# Substitutions in a nanobody designed against a CZB domain-containing protein

The target was a CZB domain-containing protein from Chitinibacteraceae, and the sequence used may represent a single domain of it. The site was a helical surface bearing aromatic, aliphatic and charged side chains.

Target sequence: MEKLVAANQLNTFVEVSKIDHIAFKFKVYESVAGGAAMPNINDPHQCRFGRWYYEGEGKAQAGNHPVYRELEAPHNEIHQMGSQAFSAWQAGQKSQVIEALNRMENTSLKMIHILDKLID

The starting binder was a 118-residue nanobody (VHH): EVQLVESGGGLVQPGGSLRLSCAASGYTSSITYTGWYRQAPGKGREFVAAIIGDGSTNYADSVKGRFTISRDNSKNTVYLQMNSLRAEDTAVYYCAALVILNDLYKYWGQGTQVTVSS

A model of the two together, with the target as the first chain:
């Protein structure tokens, strides 16, 4: 019973992380497309995934998995690219917005693949 | 160049349904974001719903559970199914698209009127 509950908890967190990741991308796109003010999303340690990874249950739940440490870099890059897209947009630097958005999308695919490997 | 044409607006009673269409033409394979926005008389434009290239969707809290955005790539059309309509949904509805080619372009449709009234 406890092993099944623990496995379900990790699977649930992986799905929540994917949802949060998609919501992050929409905040970036909405700032560019709709003119909405972008909330401060610069700190990868303060989002739900970041707290789980750096301060919470991540190491205990998944720390022995071969791909666990591979999560940090793409997670941080997604935050960095979203912030750079917004900053470039505010500065009128359209080519830099495009570059940041493209990198954000490519790194997003990598992050999703790594998350899926955690629950194989 | 991308052109967006909205359709499907009209007069409907409260509780009724409408389906809006945003038909895109031109270099449509480069559209990365399509969003629906609305503007009521005397108010600013507000976000309603959006869909991005991977199929993910997002909704304003005021329409969640009542409106559904979807996309038919074979027709280059994005739909907004609006159910359980209320008087406060009365507005001109606009679709917007973000296109990434060699540059970043934003396109807006001309709008379609939705009126919810007895």
């Amino acid at each position: 019973m406890e092993k099944l509950v623990a496995a379900n908890q990790l699977n649930t967190f992986v799905e929540v992380s994917k949802i949060d990741h998609i919501a992050f991308k929409f905040k970036v796109y909405e700032s560019v497309a709709g003119g909405a003010a972008m909330p401060n999303i610069n700190d990868p340690h303060q989002c739900r995934f970041g707290r789980w990874y750096y301060e919470g249950e991540g190491k205990a739940q998944a720390g022995n998995h071969p791909v666990y440490r591979e999560l940090e870099a793409p997670h941080n890059e997604i935050h960095q690219m979203g912030s750079q897209a917004f900053s470039a947009w505010q500065a009128g630097q359209k080519s830099q917005v495009i570059e940041a958005l493209n990198r954000m999308e490519n790194t997003s695919l990598k992050m999703i693949h790594i998350l899926d490997k955690l629950i194989d | 160049e991308v052109q967006l044409v909205e359709s499907g607006g009209g007069l409907v009673q409260p509780g009724g349904s409408l389906r809006l269409s945003c038909a895109a033409s031109g270099y449509t394979s480069s559209i990365t974001y399509t969003g629906w926005y609305r503007q009521a008389p005397g108010k600013g434009r507000e976000f309603v719903a959006a869909i991005i290239g991977d199929g993910s969707t997002n909704y304003a809290d005021s329409v969640k559970g009542r409106f559904t955005i979807s996309r038919d790539n074979s027709k280059n059309t994005v739909y907004l199914q609006m159910n359980s309509l209320r008087a406060e949904d009365t507005a001109v509805y606009y679709c917007a698209a973000l296109v990434i080619l060699n540059d970043l372009y934003k396109y807006w449709g001309q709008g379609t009127q939705v009126t919810v009234s007895s």

Residues were numbered sequentially along each chain, not by an antibody scheme. All structures and effects on binding were computed, and none was measured. Each mutant was compared with the template, meaning the best design up to that point.

## N58R

Binder Asn58, in CDR2, lay against target Phe26. Replacing it with arginine was predicted to be tolerated, with essentially no change in affinity, and the template was kept. Arg58 still touched Phe26 and added a salt bridge to Glu30, whose benefit may have been offset by the cost of ordering a long, flexible side chain.

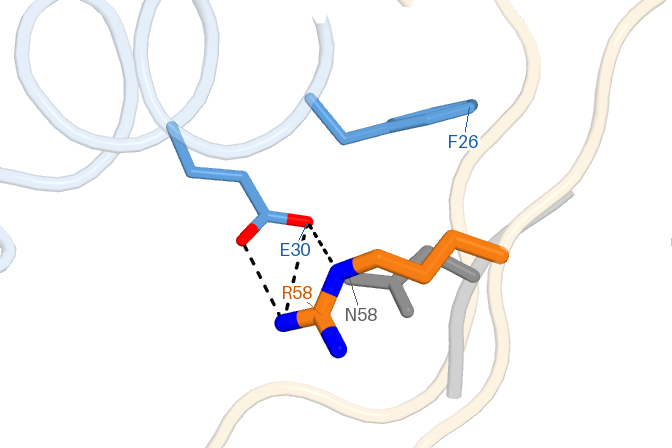
N58R beside target Phe26 and Glu30, with the old side chain in gray, the new one in orange and target residues in blue. Dashes in these pictures mark polar contacts in a single prediction; the text follows the consensus of the predictions, so the two can differ.

## L98R + I100V

In CDR3, Leu98 contacted target Tyr29 and Val32, while Ile100 contacted target Ile98. Predicted affinity decreased sharply for the double mutant, which was discarded. No reliable binding mode emerged. Placing a charge against a nonpolar patch was a plausible cause, although the two substitutions were not separated.

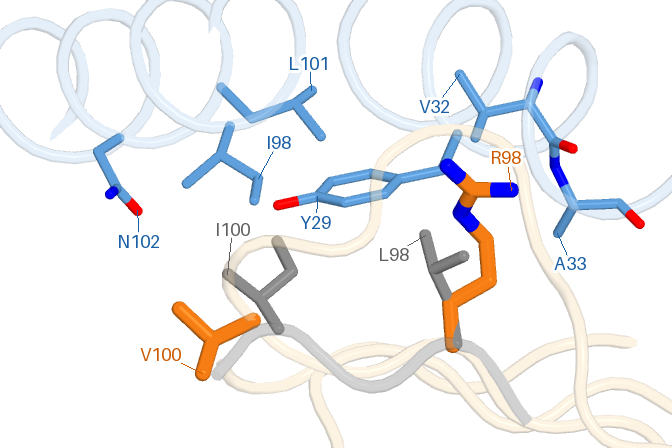
L98R + I100V overlaid on the template's pose, near target Tyr29, Val32 and Ile98.

## I100N + L104E

Binder Ile100 touched target Ile98, and Leu104, also in CDR3, rested on target Val32, Lys94, Val97 and Ile98. Together these substitutions were expected to enhance affinity, and the mutant became the template. Asn100 stayed against Ile98, while Glu104 formed a salt bridge with Lys94. Binder Tyr105 moved onto Lys94 and Val97, and Leu98 shifted from target Val32 to Ala33. The loop appeared to have gained a charge pair while tyrosine took over nonpolar packing, but neither substitution could be credited alone.

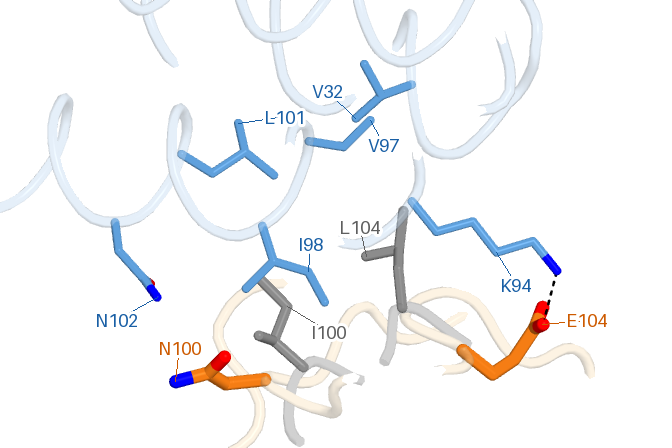
I100N + L104E with target Lys94, Val97, Ile98 and neighboring residues.

## Y105T

Tyr105, in CDR3, covered target Lys94, Val97 and Ile98 and hydrogen-bonded to the backbone of target Val32. Threonine here was predicted to be severely damaging and was not retained. It reached Lys94 and Ile98 but neither valine, and the salt bridge from binder Glu104 disappeared. New contacts from binder Leu98 to Val32 and from Asp103 to Lys94 did not compensate. The large ring probably both filled this patch and positioned the loop.

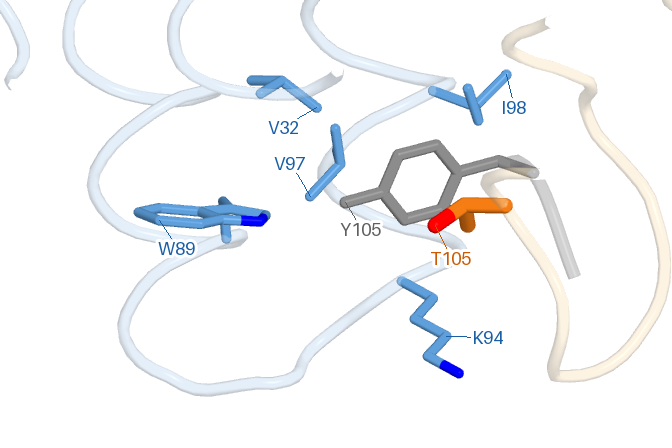
Y105T with target Val32, Trp89, Lys94, Val97 and Ile98.

## I52R

CDR2 residue Ile52 sat against the rings of target Phe26 and Tyr29. With arginine in its place, computed binding went down steeply, so the template stood. The mutant could not be placed on the target with confidence. A long cation was probably a poor replacement for compact hydrophobic packing, particularly near target Lys25.

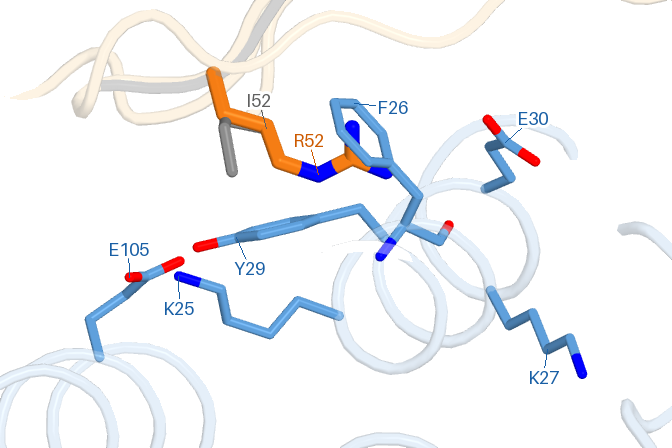
I52R superimposed on the template's pose, near target Lys25, Phe26 and Tyr29.

## T32M

Binder Thr32, in CDR1, only grazed target Tyr29 and Asn102. Predicted affinity increased with methionine, and this substitution was carried forward. Met32 packed against target Tyr29, Leu101 and Asn102, suggesting that its longer, flexible side chain filled space that threonine could not reach.

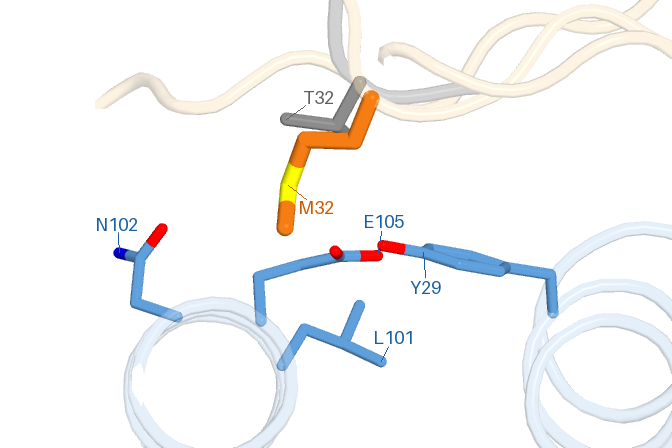
T32M with target Tyr29, Leu101, Asn102 and Glu105.

## A50L + L98H

Ala50 in CDR2 touched target Phe26, and Leu98 in CDR3 touched target Tyr29 and Ala33. The combination was expected to reduce affinity greatly and was dropped. It yielded no dependable model of the complex. Leucine may have crowded Phe26, or histidine may have been too polar for its surroundings; their effects could not be distinguished.

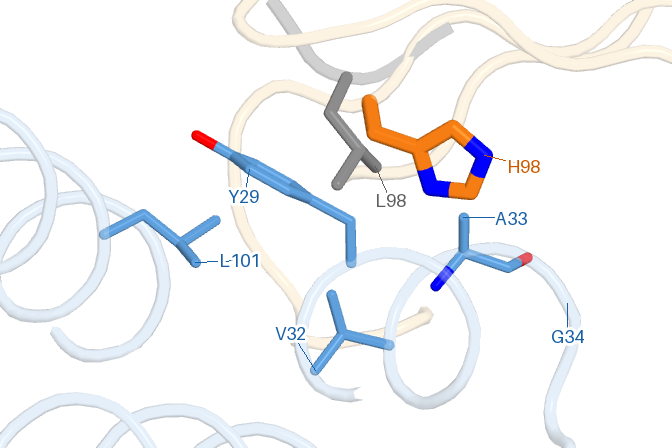
L98H from the double mutant, overlaid on the template's pose near target Tyr29, Val32 and Ala33.

## L101N

Binder Leu101, in CDR3, made only marginal contact with target Ile98. Asparagine was predicted to be advantageous, and the mutant became the template. Asn101 was equally peripheral, so direct contacts did not explain the gain. A polar residue may simply have suited this loop position better.

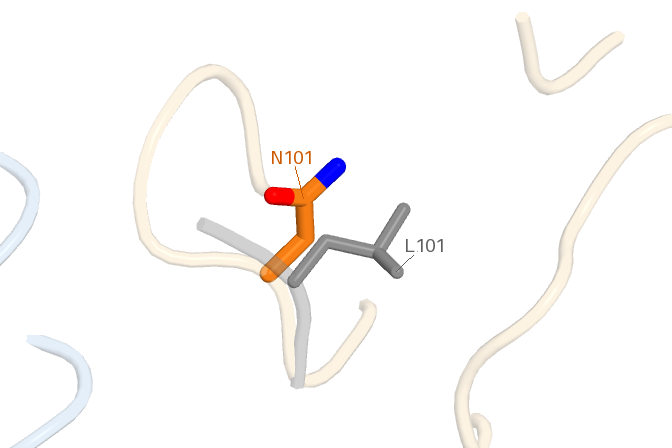
L101N, with no target residue close enough to be drawn.

## M32I

In this template, binder Met32 packed against target Leu101 and Asn102. Isoleucine was expected to hurt binding and was not adopted. Ile32 touched target Tyr29 and Glu105 instead. Binder Asn100 gained contact with Asn102, but Asp54 lost its salt bridge to target Lys25. The shorter, branched side chain apparently could not reproduce methionine's fit.

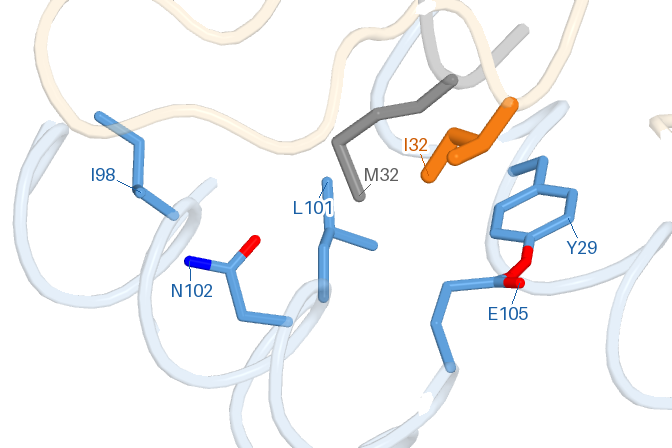
M32I with target Tyr29, Leu101, Asn102 and Glu105.

## M32V + Y105K

Binder Met32 contacted target Leu101 and Asn102, while Tyr105 contacted target Lys94, Val97 and Ile98. A large decrease in affinity was predicted for this mutant, leaving the template unchanged. Its position on the target was uncertain. Either substitution could have been responsible: valine lacked methionine's reach, and lysine replaced a ring with a positive charge near Lys94.

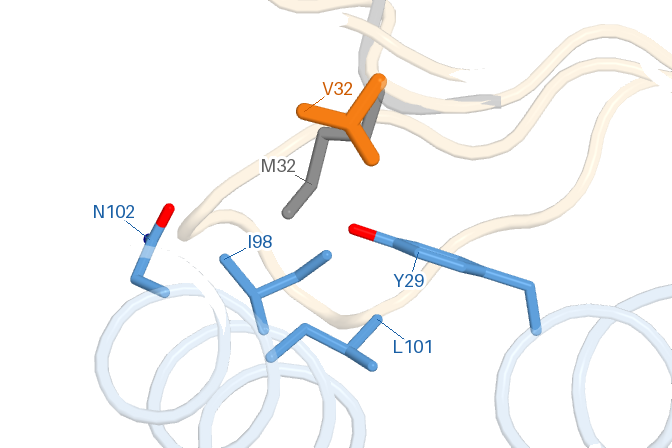
M32V from the double mutant, placed on the template's pose near target Tyr29, Leu101 and Asn102.

## N58L

Binder Asn58 touched target Phe26 and, in this template, also hydrogen-bonded to Glu30. Computed binding went down with leucine, which was set aside. Leu58 retained the Phe26 contact but could not form the hydrogen bond. Given that arginine had been tolerated, the position seemed to favor a polar partner for Glu30.

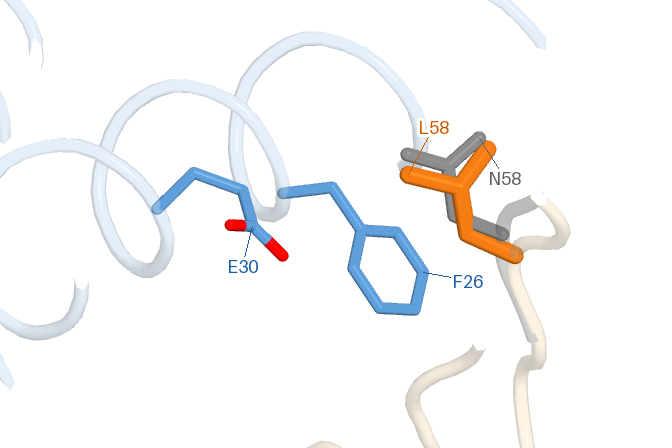
N58L with target Phe26 and Glu30.

## Y33F

Tyr33, in CDR1, lay across target Tyr29, Glu30 and Ala33. Removing its hydroxyl was expected to reduce affinity, so tyrosine was kept. Phe33 touched the same residues, and binder Leu98 regained contact with target Val32. These contacts did not account for the decrease, although the hydroxyl may have suited the polar surroundings of Glu30.

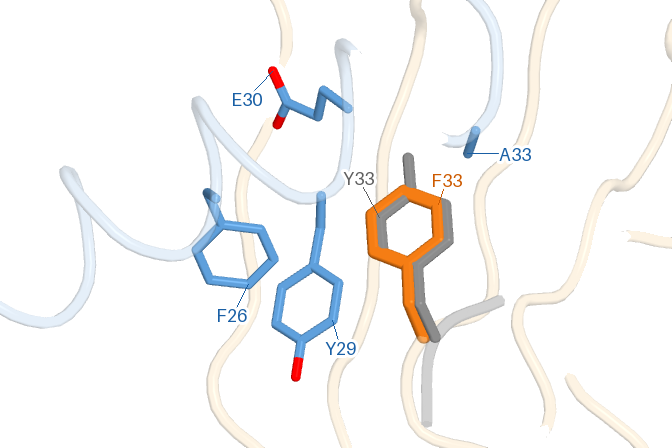
Y33F with target Phe26, Tyr29, Glu30 and Ala33.

## D54Y

Asp54, in CDR2, formed a salt bridge with target Lys25. Predicted affinity decreased with tyrosine, and the substitution was not kept. Tyr54 packed against target Leu109 instead, a nonpolar contact that apparently did not make up for the lost charge pair.

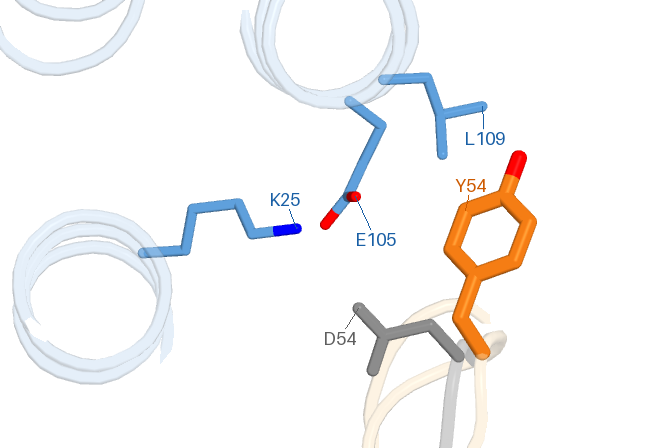
D54Y with target Lys25, Glu105 and Leu109.

## M32T

This substitution restored the starting residue in place of binder Met32, which rested on target Leu101 and Asn102. The reversion was predicted to be highly damaging, and methionine stayed. Thr32 touched only target Tyr29. As with isoleucine, the result suggested that reaching Leu101 and Asn102 mattered.

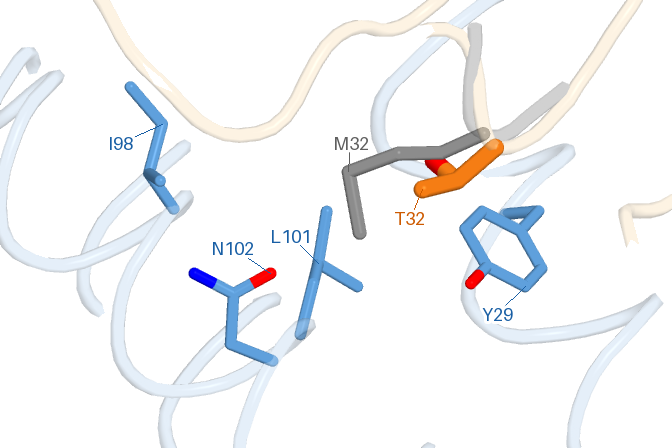
M32T with target Tyr29, Ile98, Leu101 and Asn102.

## A50Y

Binder Ala50 presented its methyl group to target Phe26. Tyrosine was expected to hurt binding substantially and was rejected. Tyr50 packed against Phe26 and Glu30, hydrogen-bonding to the backbone of the former and to the latter. Binder Asn100 and Glu104 also gained packing on target Ile98 and Lys94, respectively, but framework Phe47 lost contact with Glu30. Despite the added interactions, the bulky ring probably disturbed a close fit.

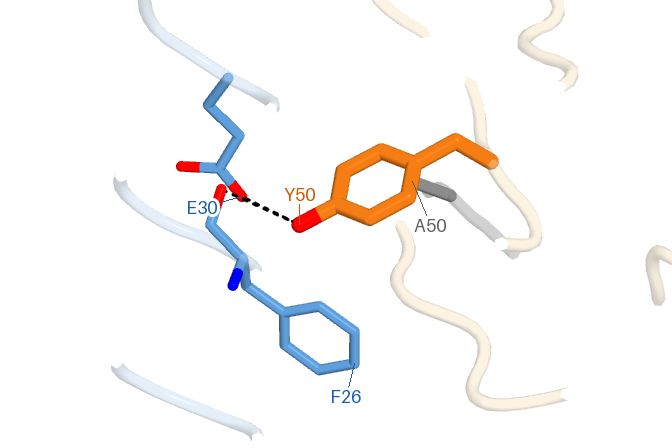
A50Y with target Phe26 and Glu30.

## N101S

Binder Asn101 lay at the edge of the interface, scarcely reaching target Ile98. Serine left computed binding about the same, and the template was retained. Ser101 was similarly remote, consistent with a position that accepted small polar residues without needing a specific contact.

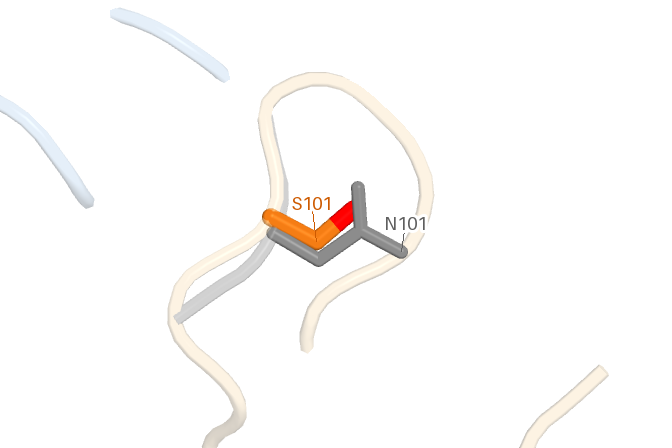
N101S, with no target residue near enough to be shown.

## Final design

The best design carried T32M + I100N + L101N + L104E. Its predicted affinity was far higher than that of the starting nanobody, and its interface was modelled with confidence.

Final sequence: EVQLVESGGGLVQPGGSLRLSCAASGYTSSIMYTGWYRQAPGKGREFVAAIIGDGSTNYADSVKGRFTISRDNSKNTVYLQMNSLRAEDTAVYYCAALVNNNDEYKYWGQGTQVTVSS

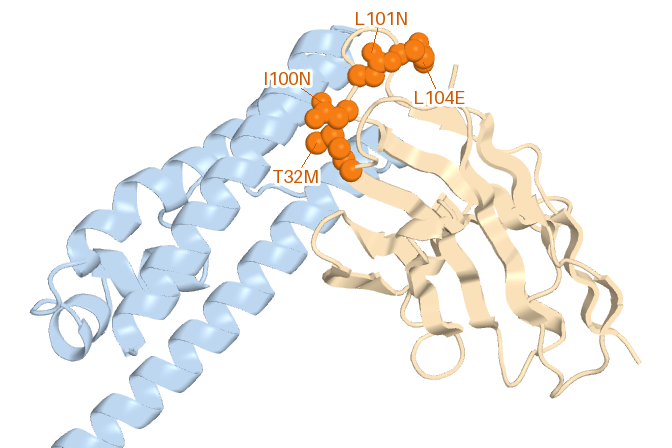
The final complex, with the target in pale blue, the binder in pale orange and side chains differing from the start as orange spheres.

## What the predictions favored

Around target Phe26, Tyr29 and Ala33, the predictions favored close packing by a small binder Ala50, aliphatic Ile52 and Leu98, and Tyr33 with its hydroxyl intact. Binder position 32 was best served by methionine, long enough to reach target Leu101 and Asn102. Binder Tyr105 supplied a large ring against target Lys94, Val97 and Ile98.

Polar partners complemented this packing. Binder Asp54 and Glu104 paired with target Lys25 and Lys94, while Asn58 and Asn100 hydrogen-bonded to target Glu30 and Asn102. Peripheral binder position 101 suited asparagine or serine.

The predictions argued against bulk at binder position 50, arginine at 52, shorter branched residues at 32, loss of the ring at 105, and hydrophobic replacements at 54 or 58. Arginine and histidine at 98 were also suspect, although each was tested only alongside another substitution.